Nanobody variants against an EthD domain-containing protein

The target is an EthD domain-containing protein from Apiospora: MPAVAFAAYPKGAQMNLEYYQTKHVPWVFGLWQPYAKAYRLLQGGADSPYEVIIEIDLDHADDLAKANAQLTPEQAQAMQDDLANYSQKPPVFWVTDVVKTGSNSSTA

The starting nanobody, numbered sequentially rather than by an antibody scheme, is: DVQLVESGGGLVQPGGSLRLSCAASGFTFFNPAMGWFRQAPGKEREFIGAIDEFYGRIYYADSEQGRFTISRDNSKNTLYLQMNSLRPEDTAVYYCAKGWLFRRDGRFTIEEAYWGQGTLVTVSS

In silico complex, binder last:
Amino acid sequence: MPAVAFAAYPKGAQMNLEYYQTKHVPWVFGLWQPYAKAYRLLQGGADSPYEVIIEIDLDHADDLAKANAQLTPEQAQAMQDDLANYSQKPPVFWVTDVVKTGSNSSTA
Amino acid sequence: DVQLVESGGGLVQPGGSLRLSCAASGFTFFNPAMGWFRQAPGKEREFIGAIDEFYGRIYYADSEQGRFTISRDNSKNTLYLQMNSLRPEDTAVYYCAKGWLFRRDGRFTIEEAYWGQGTLVTVSS
């Protein structure tokens, strides 16, 4: 069952979005192959409780755990260390199943 | 209601072993790291180690190797600290924390953390 992983950085995170978008995200997305299929990087408006949200498309809900399990200890530590380079606060993180998708020109 | 409750502290002789437990309740998946800290009298609270569910890994302080082991039960709601070869300098209040694991300049913290009340470990002849 397809799944989506979310990382949502709360208001006050003071994100360095240039760094996040151009350095952190491409690097991590590459390390998470073949499990991470696509992503959407979302920026919250003034009324949003989240400054930034990233959505990551997965084939299965377990796939992000598998993606992280393939990292070397050095890669996992570098990913963890990098959080401080772009955010003052940790994200809220969760995974959901995709039970249905629709569009104006699609029934799936 | 969010709670962390430590247990298993007590008096133990040097060279002995002790297993601490931390039971978490009321949490969502917002706080992927769960770990142990300790505070000796007159000293700052120091990190021992944590399990980080986001990375699926266990992290230990650079100074804590070989004597202490972190594990958890299958439900992932109870964290354990196995302490072996205990020394008088291990006497401290041991705290459980749950939040997000940060590392800056080689030092770990748990950010946005919930804390337990602590359990006292005394290592004495």
């Amino acid at each position: 069952m397809p799944a989506v992983a979310f990382a949502a950085y709360p208001k006050g995170a003071q994100m360095n979005l240039e760094y996040y978008q151009t350095k952190h995200v491409p690097w991590v997305f590459g390390l998470w192959q073949p499990y991470a299929k696509a992503y959407r990087l979302l920026q919250g408006g003034a009324d949003s409780p989240y400054e930034v949200i990233i959505e990551i498309d997965l084939d299965h809900a377990d796939d992000l755990a598998k993606a992280n399990a393939q990292l070397t200890p050095e890669q996992a530590q570098a990913m963890q260390d990098d959080l401080a380079n772009y955010s003052q606060k940790p994200p809220v993180f969760w995974v959901t199943d995709v039970v249905k998708t629709g569009s104006n020109s699609s029934t799936a | 209601d969010v709670q962390l409750v430590e247990s298993g502290g007590g008096l133990v002789q040097p060279g002995g072993s002790l297993r601490l437990s931390c039971a978490a309740s009321g949490f969502t998946f917002f706080n992927p790291a769960m770990g142990w800290f300790r505070q000796a009298p007159g000293k700052e609270r120091e990190f021992i180690g944590a399990i980080d569910e986001f990375y699926g890994r266990i992290y230990y302080a650079d100074s804590e190797q070989g004597r202490f082991t972190i594990s958890r039960d299958n439900s992932k709601n109870t964290l354990y600290l196995q302490m072996n070869s205990l020394r008088p300098e291990d006497t401290a209040v041991y705290y459980c924390a749950k939040g997000w694991l940060f590392r800056r300049d080689g030092r770990f913290t748990i950010e946005e953390a919930y804390w337990g009340q602590g359990t006292l470990v005394t290592v004495s002849s």

All structures here are predicted, and every binding outcome is computed from their interfaces rather than measured.

The first variant combines F54H in the binder's CDR2 with F102Q in CDR3, and the predicted effect is negative. In the starting design, F54 rests against target W32 and F93 and makes a backbone hydrogen bond to N68, while F102 lies against target L83, K89 and P90. The variant cannot be placed reliably on the target. Both replacements are more polar and probably suit these largely nonpolar surfaces less well.

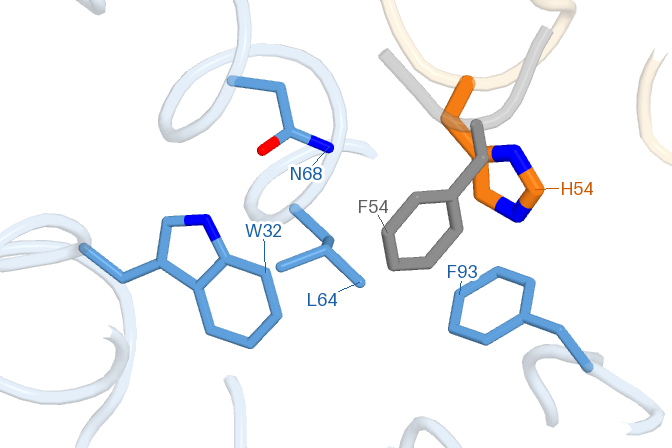
F54H is overlaid on the earlier pose near target W32, L64, N68 and F93, with the old side chain gray, the new one orange and target residues blue. These views use one predicted model apiece and draw its polar contacts as dashes; the text follows the consensus of the predictions, so the two can differ.

With R57Y in CDR2 and L101Y in CDR3, the modelled interface deteriorates. Binder R57 originally hydrogen-bonds to the backbone of target L71 and touches A76, while L101 meets target Q80 and bonds to it through its own backbone. The tyrosines' contacts are uncertain, and either ring might be awkward to accommodate.

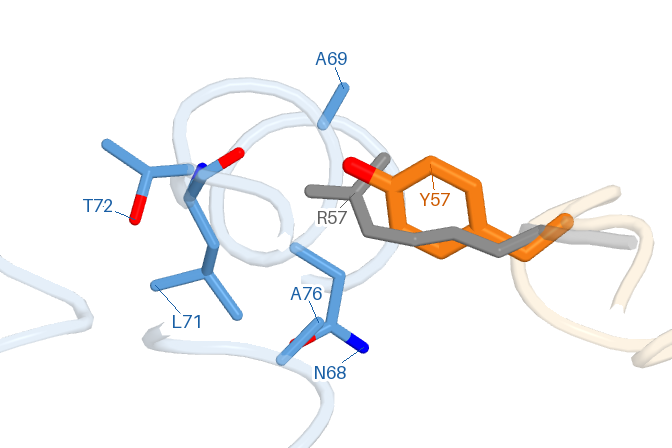
R57Y is superimposed on the earlier pose beside target N68, L71 and A76.

Pairing R57V with Y59Q, both in CDR2, leaves the prediction about the same, so the starting sequence remains the working design. Valine cannot reproduce the arginine's hydrogen bond to target L71, and Y59 only grazes target A76 and Q80. That bond may be dispensable, or glutamine may offset its loss; there is no dependable pose to settle the question.

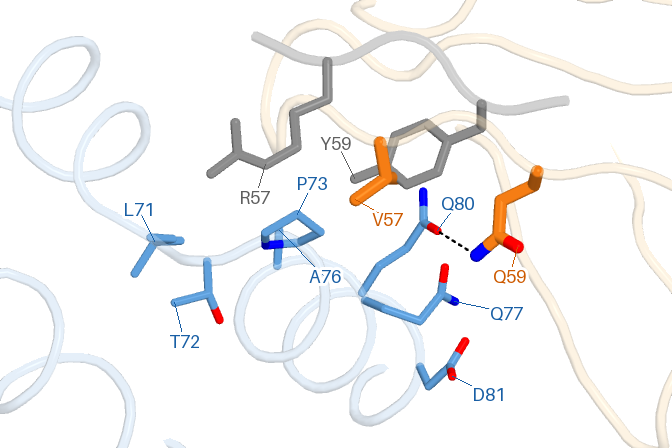
R57V and Y59Q appear with target L71, A76, Q77 and Q80.

The next variant carries Y55Q in CDR2 and R103Y in CDR3, with a negative predicted effect. Binder Y55 sits against the helical target residues M79 and Q80, and R103 against nearby Q77. The new arrangement is unresolved. Losing the aromatic surface at 55, the flexible charged side chain at 103, or both could account for the decline.

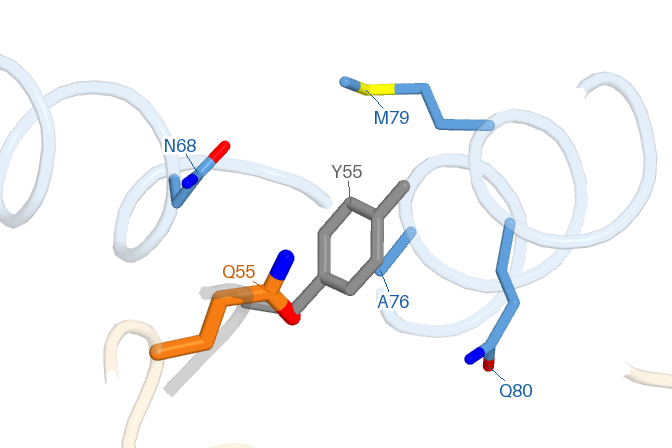
Y55Q is laid onto the earlier pose among target N68, A76, M79 and Q80.

When the CDR3 mutation R103S is made alone, the modelled interface deteriorates. Serine is probably too short to keep the arginine's contact with target Q77, and it removes a positive charge near target D81. This is an inference from chemistry, since the variant's placement is uncertain.

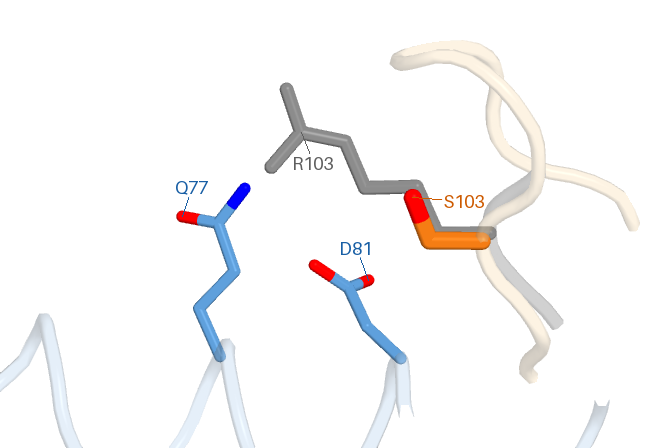
R103S is shown on the earlier pose with target Q77 and D81.

In CDR1, F30V has a negative predicted effect. The phenylalanine touches V92 on a target strand. No reliable pose emerges for valine, but as it is also hydrophobic, the result suggests that reach or ring shape matters here.

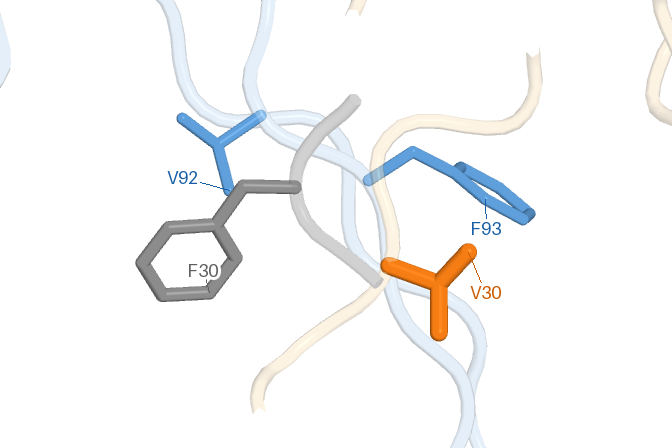
F30V is drawn beside target V92 and F93.

F102M changes a single CDR3 residue, and the modelled interface improves greatly. Where phenylalanine meets target L83, K89 and P90, methionine keeps L83 and P90 and gives up K89. Those contacts alone do not explain the gain. A flexible, nonpolar chain may settle between the target's helix and loop more easily than a rigid ring. The earlier glutamine is also flexible but is polar, though its effect cannot be separated from F54H. F102M is carried into the working design.

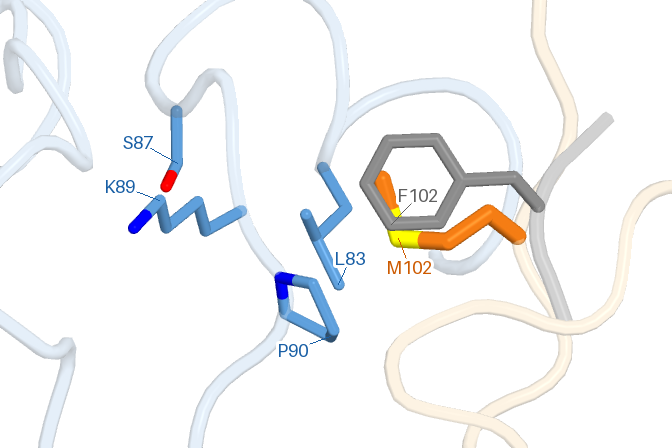
F102M is shown among target L83, S87, K89 and P90.

On this background, E112N in CDR3 is neutral in the prediction and is not kept. Glutamate and asparagine both touch target P90, and elsewhere binder R103 gains a hydrogen bond to target Q77. The negative charge at 112 seems unimportant, which is reasonable beside an uncharged proline, and an added hydrogen bond evidently need not bring a net gain.

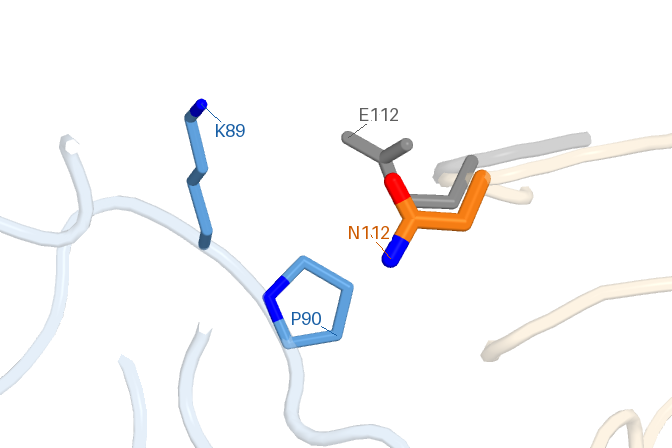
E112N appears next to target K89 and P90.

The CDR3 mutation R103Y, now on its own, has a strongly negative predicted effect. In the working design, R103 lies along target Q77 and Q80 and forms a salt bridge with D81. Tyrosine's position is uncertain, but it cannot supply that charge pairing. Together with the serine result, this suggests that neither a small nor a large neutral residue readily replaces arginine.

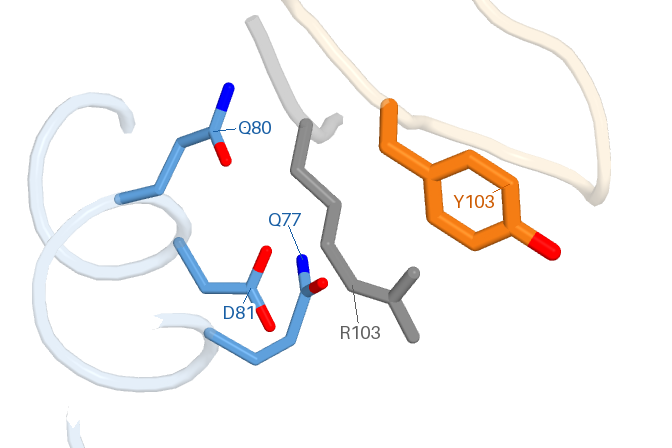
R103Y is drawn with target Q77, Q80 and D81.

R57W in CDR2 comes with F108L in CDR3, and the modelled interface deteriorates sharply. Here R57 hydrogen-bonds to the backbone of target N68 and L71 and touches A76, whereas F108 only brushes target Q80. The variant has no trustworthy pose. As with tyrosine, a bulky ring at 57 may fit poorly, but a contribution from F108L cannot be excluded.

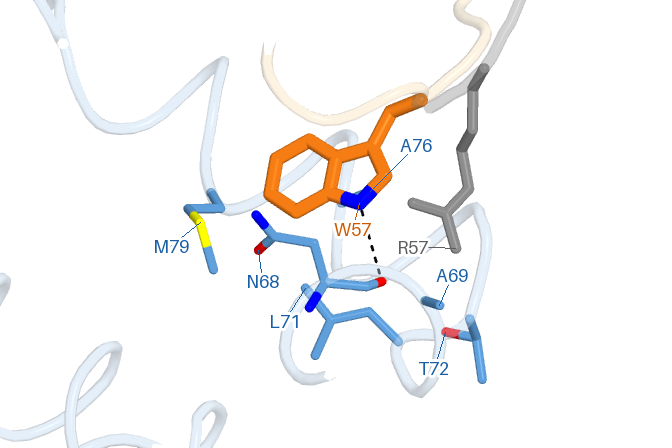
R57W is shown near target N68, L71, A76 and M79.

For R104N with F108A, both in CDR3, the predicted effect is strongly negative. Binder R104 hydrogen-bonds to the backbone of Q88 in a target loop, which the shorter asparagine may not reach. F108 has so little contact with the target that any cost of removing it might come through the shape of CDR3. Neither idea is isolated, and the new contacts are unknown.

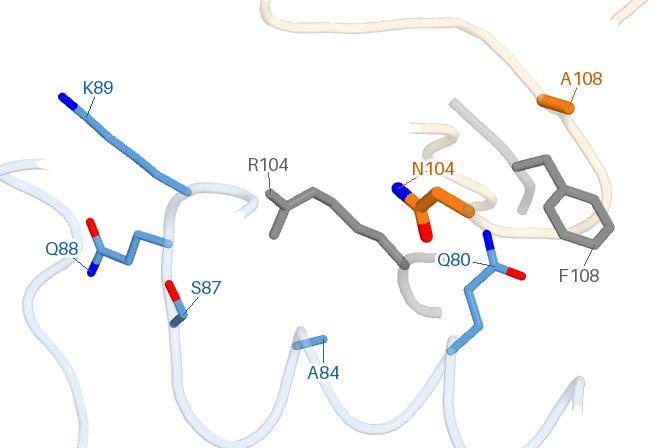
R104N and F108A appear with target Q80, A84, S87 and Q88.

The modelled interface deteriorates greatly with W100M in CDR3. The tryptophan spans target L83, P90, P91 and F93, linking helix, loop and strand. Methionine cannot be positioned with confidence, but it probably covers less of this broad nonpolar patch. The side chain favored at binder position 102 thus does not transfer to 100.

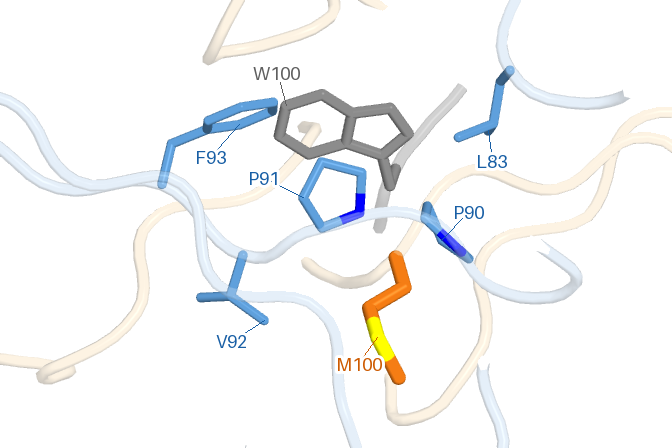
W100M is drawn among target L83, P90, P91 and F93.

Y55S, in CDR2, has a large negative predicted effect. The tyrosine lies against target A76, M79 and Q80 in the working design. Serine retains a hydroxyl but lacks the ring, so although its pose is unresolved, lost coverage of the helix is the likely cause. The earlier variant containing Y55Q is consistent with that reading.

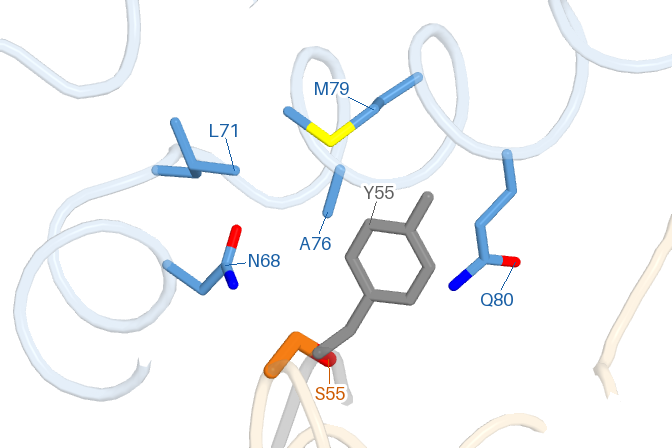
Y55S is shown beside target A76, M79 and Q80.

With R57N and Y59N together in CDR2, the modelled interface improves greatly. Previously, R57 bonds to the backbone of target N68 and L71 and touches A76, while Y59 leans on Q80. Now each asparagine hydrogen-bonds to target Q77 and Q80. Amides both donate and accept hydrogen bonds, which plausibly makes them good partners for these glutamines.

Contacts also shift elsewhere. Binder F54 gains target L64, W100 gains a hydrogen bond to the backbone of target P91, M102 trades target P90 for A84, and F30 loses target W94. The benefit may therefore include a wider reseating of the binder, and this variant cannot divide the credit between its mutations. Both join F102M in the working design.

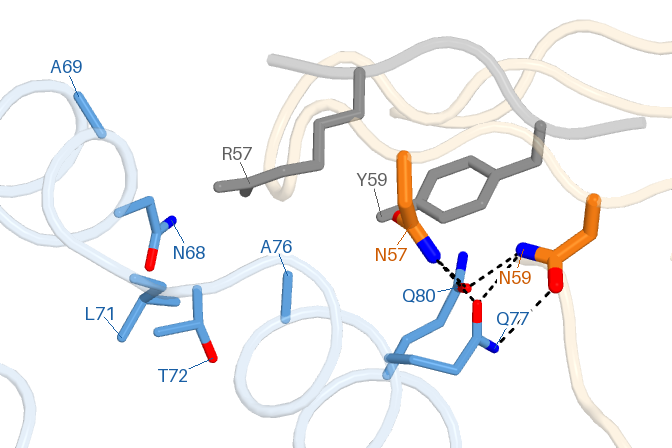
R57N and Y59N are shown with target N68, L71, A76, Q77 and Q80.

Combining Y55G with the reversion N57R, both in CDR2, gives a strongly negative predicted effect. Glycine removes the ring that covers target M79 and Q80 and may loosen the binder loop, while arginine replaces an amide bonded to target Q77 and Q80. Either change could be responsible, and the resulting complex is too uncertain to interpret.

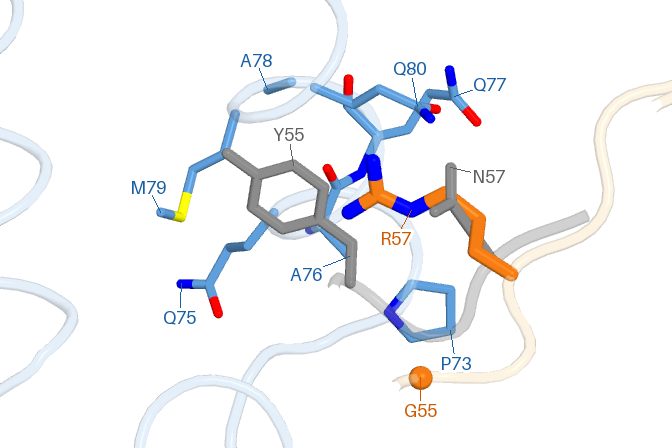
Y55G and N57R are overlaid on the earlier pose near target A76, Q77, M79 and Q80.

W100L in CDR3 makes the modelled interface deteriorate sharply. At this stage W100 contacts target P90, P91 and F93 and hydrogen-bonds to the P91 backbone. Leucine, for which no reliable placement is available, has neither the broad ring nor a side-chain donor. Taken with W100M, this suggests that hydrophobicity alone is insufficient here.

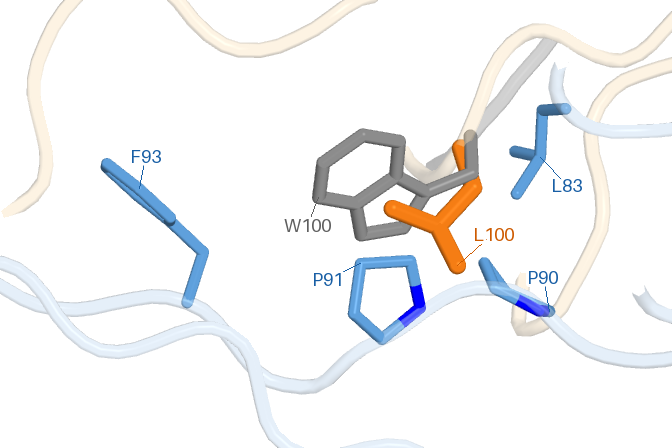
W100L is superimposed on the earlier pose with target L83, P90, P91 and F93.

For F30L in CDR1 with R103Q in CDR3, the predicted effect is strongly negative. In the working design, F30 touches target F93 and R103 forms its salt bridge with target D81. The new contacts are undetermined, but the mutations remove an aromatic ring and a positive charge. Earlier single mutations at both positions make either loss a plausible cause.

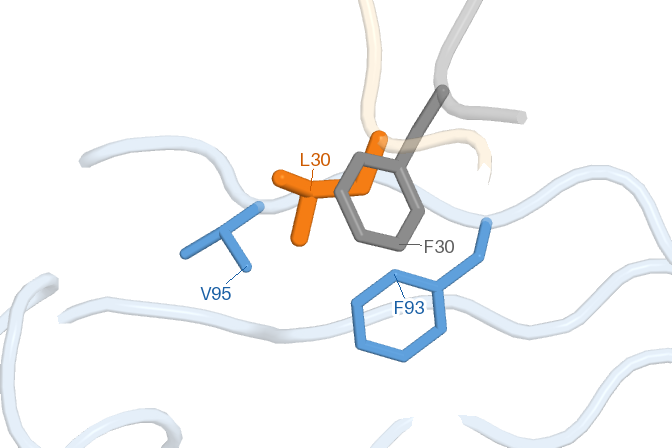
F30L is drawn next to target F93 and V95.

The CDR2 reversion N59Y is made alone, and the modelled interface deteriorates greatly. It removes the amide that hydrogen-bonds to target Q77 and Q80, and the tyrosine version has no dependable pose. Because binder N57 stays in place, this isolates a preference for asparagine over tyrosine at 59 in this background, probably reflecting its size and bonding geometry. How much N57 contributes by itself remains open.

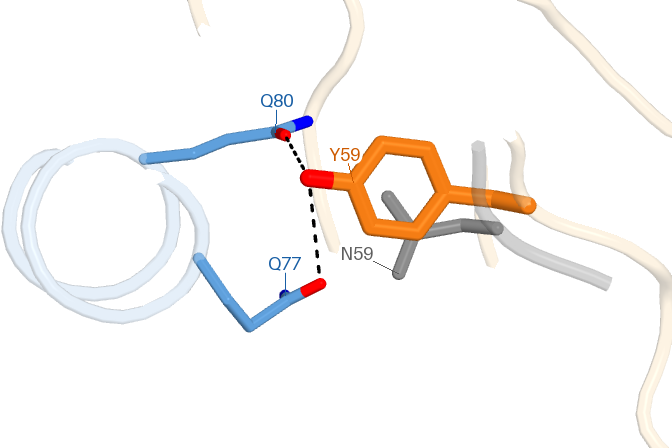
N59Y appears beside target Q77 and Q80.

The best design overall carries R57N, Y59N and F102M, and its confidently modelled interface is greatly improved over the start: DVQLVESGGGLVQPGGSLRLSCAASGFTFFNPAMGWFRQAPGKEREFIGAIDEFYGNINYADSEQGRFTISRDNSKNTLYLQMNSLRPEDTAVYYCAKGWLMRRDGRFTIEEAYWGQGTLVTVSS

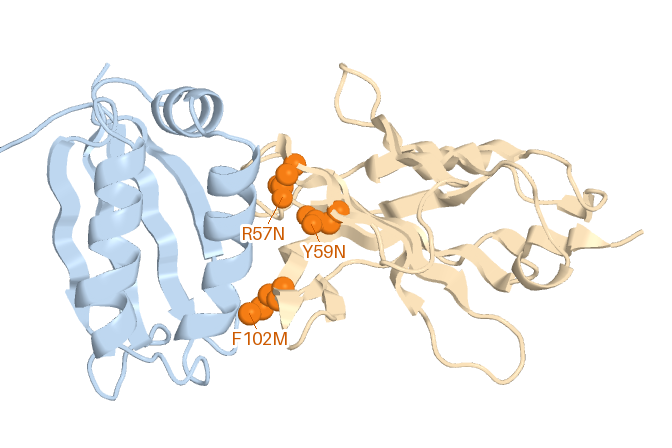
The whole final complex is shown with the target in pale blue, the binder in pale orange and the side chains that differ from the start as orange spheres.

The predictions favor a binder that covers this target's nonpolar surfaces with large side chains. Single mutations support tryptophan at 100 against target P90, P91 and F93, tyrosine at 55 against M79 and Q80, and phenylalanine at 30 against the strand bearing F93. Binder F54 covers target W32, L64 and F93, though it is never changed alone. At 102, beside target L83 and A84, flexible methionine is strongly preferred to phenylalanine.

Along the target's polar helical surface, the predictions favor short amides and a complementary charge. Binder N57 and N59 hydrogen-bond to target Q77 and Q80, the untested binder D52 also bonds to Q80, and R103 pairs with target D81. Binder R104 reaches the backbone of target Q88 and appears worth keeping, although the evidence comes from a paired mutation. Position 112 accepts either glutamate or asparagine.

The changes to avoid, on these predictions, are smaller side chains at 30, 55 and 100, neutral replacements for R103, and tyrosine at 59 alongside N57. Aromatic rings at 57 or 101, polar replacements at 54 or 102, and trimming F108 also warrant caution, with less certainty because each appears only together with another mutation.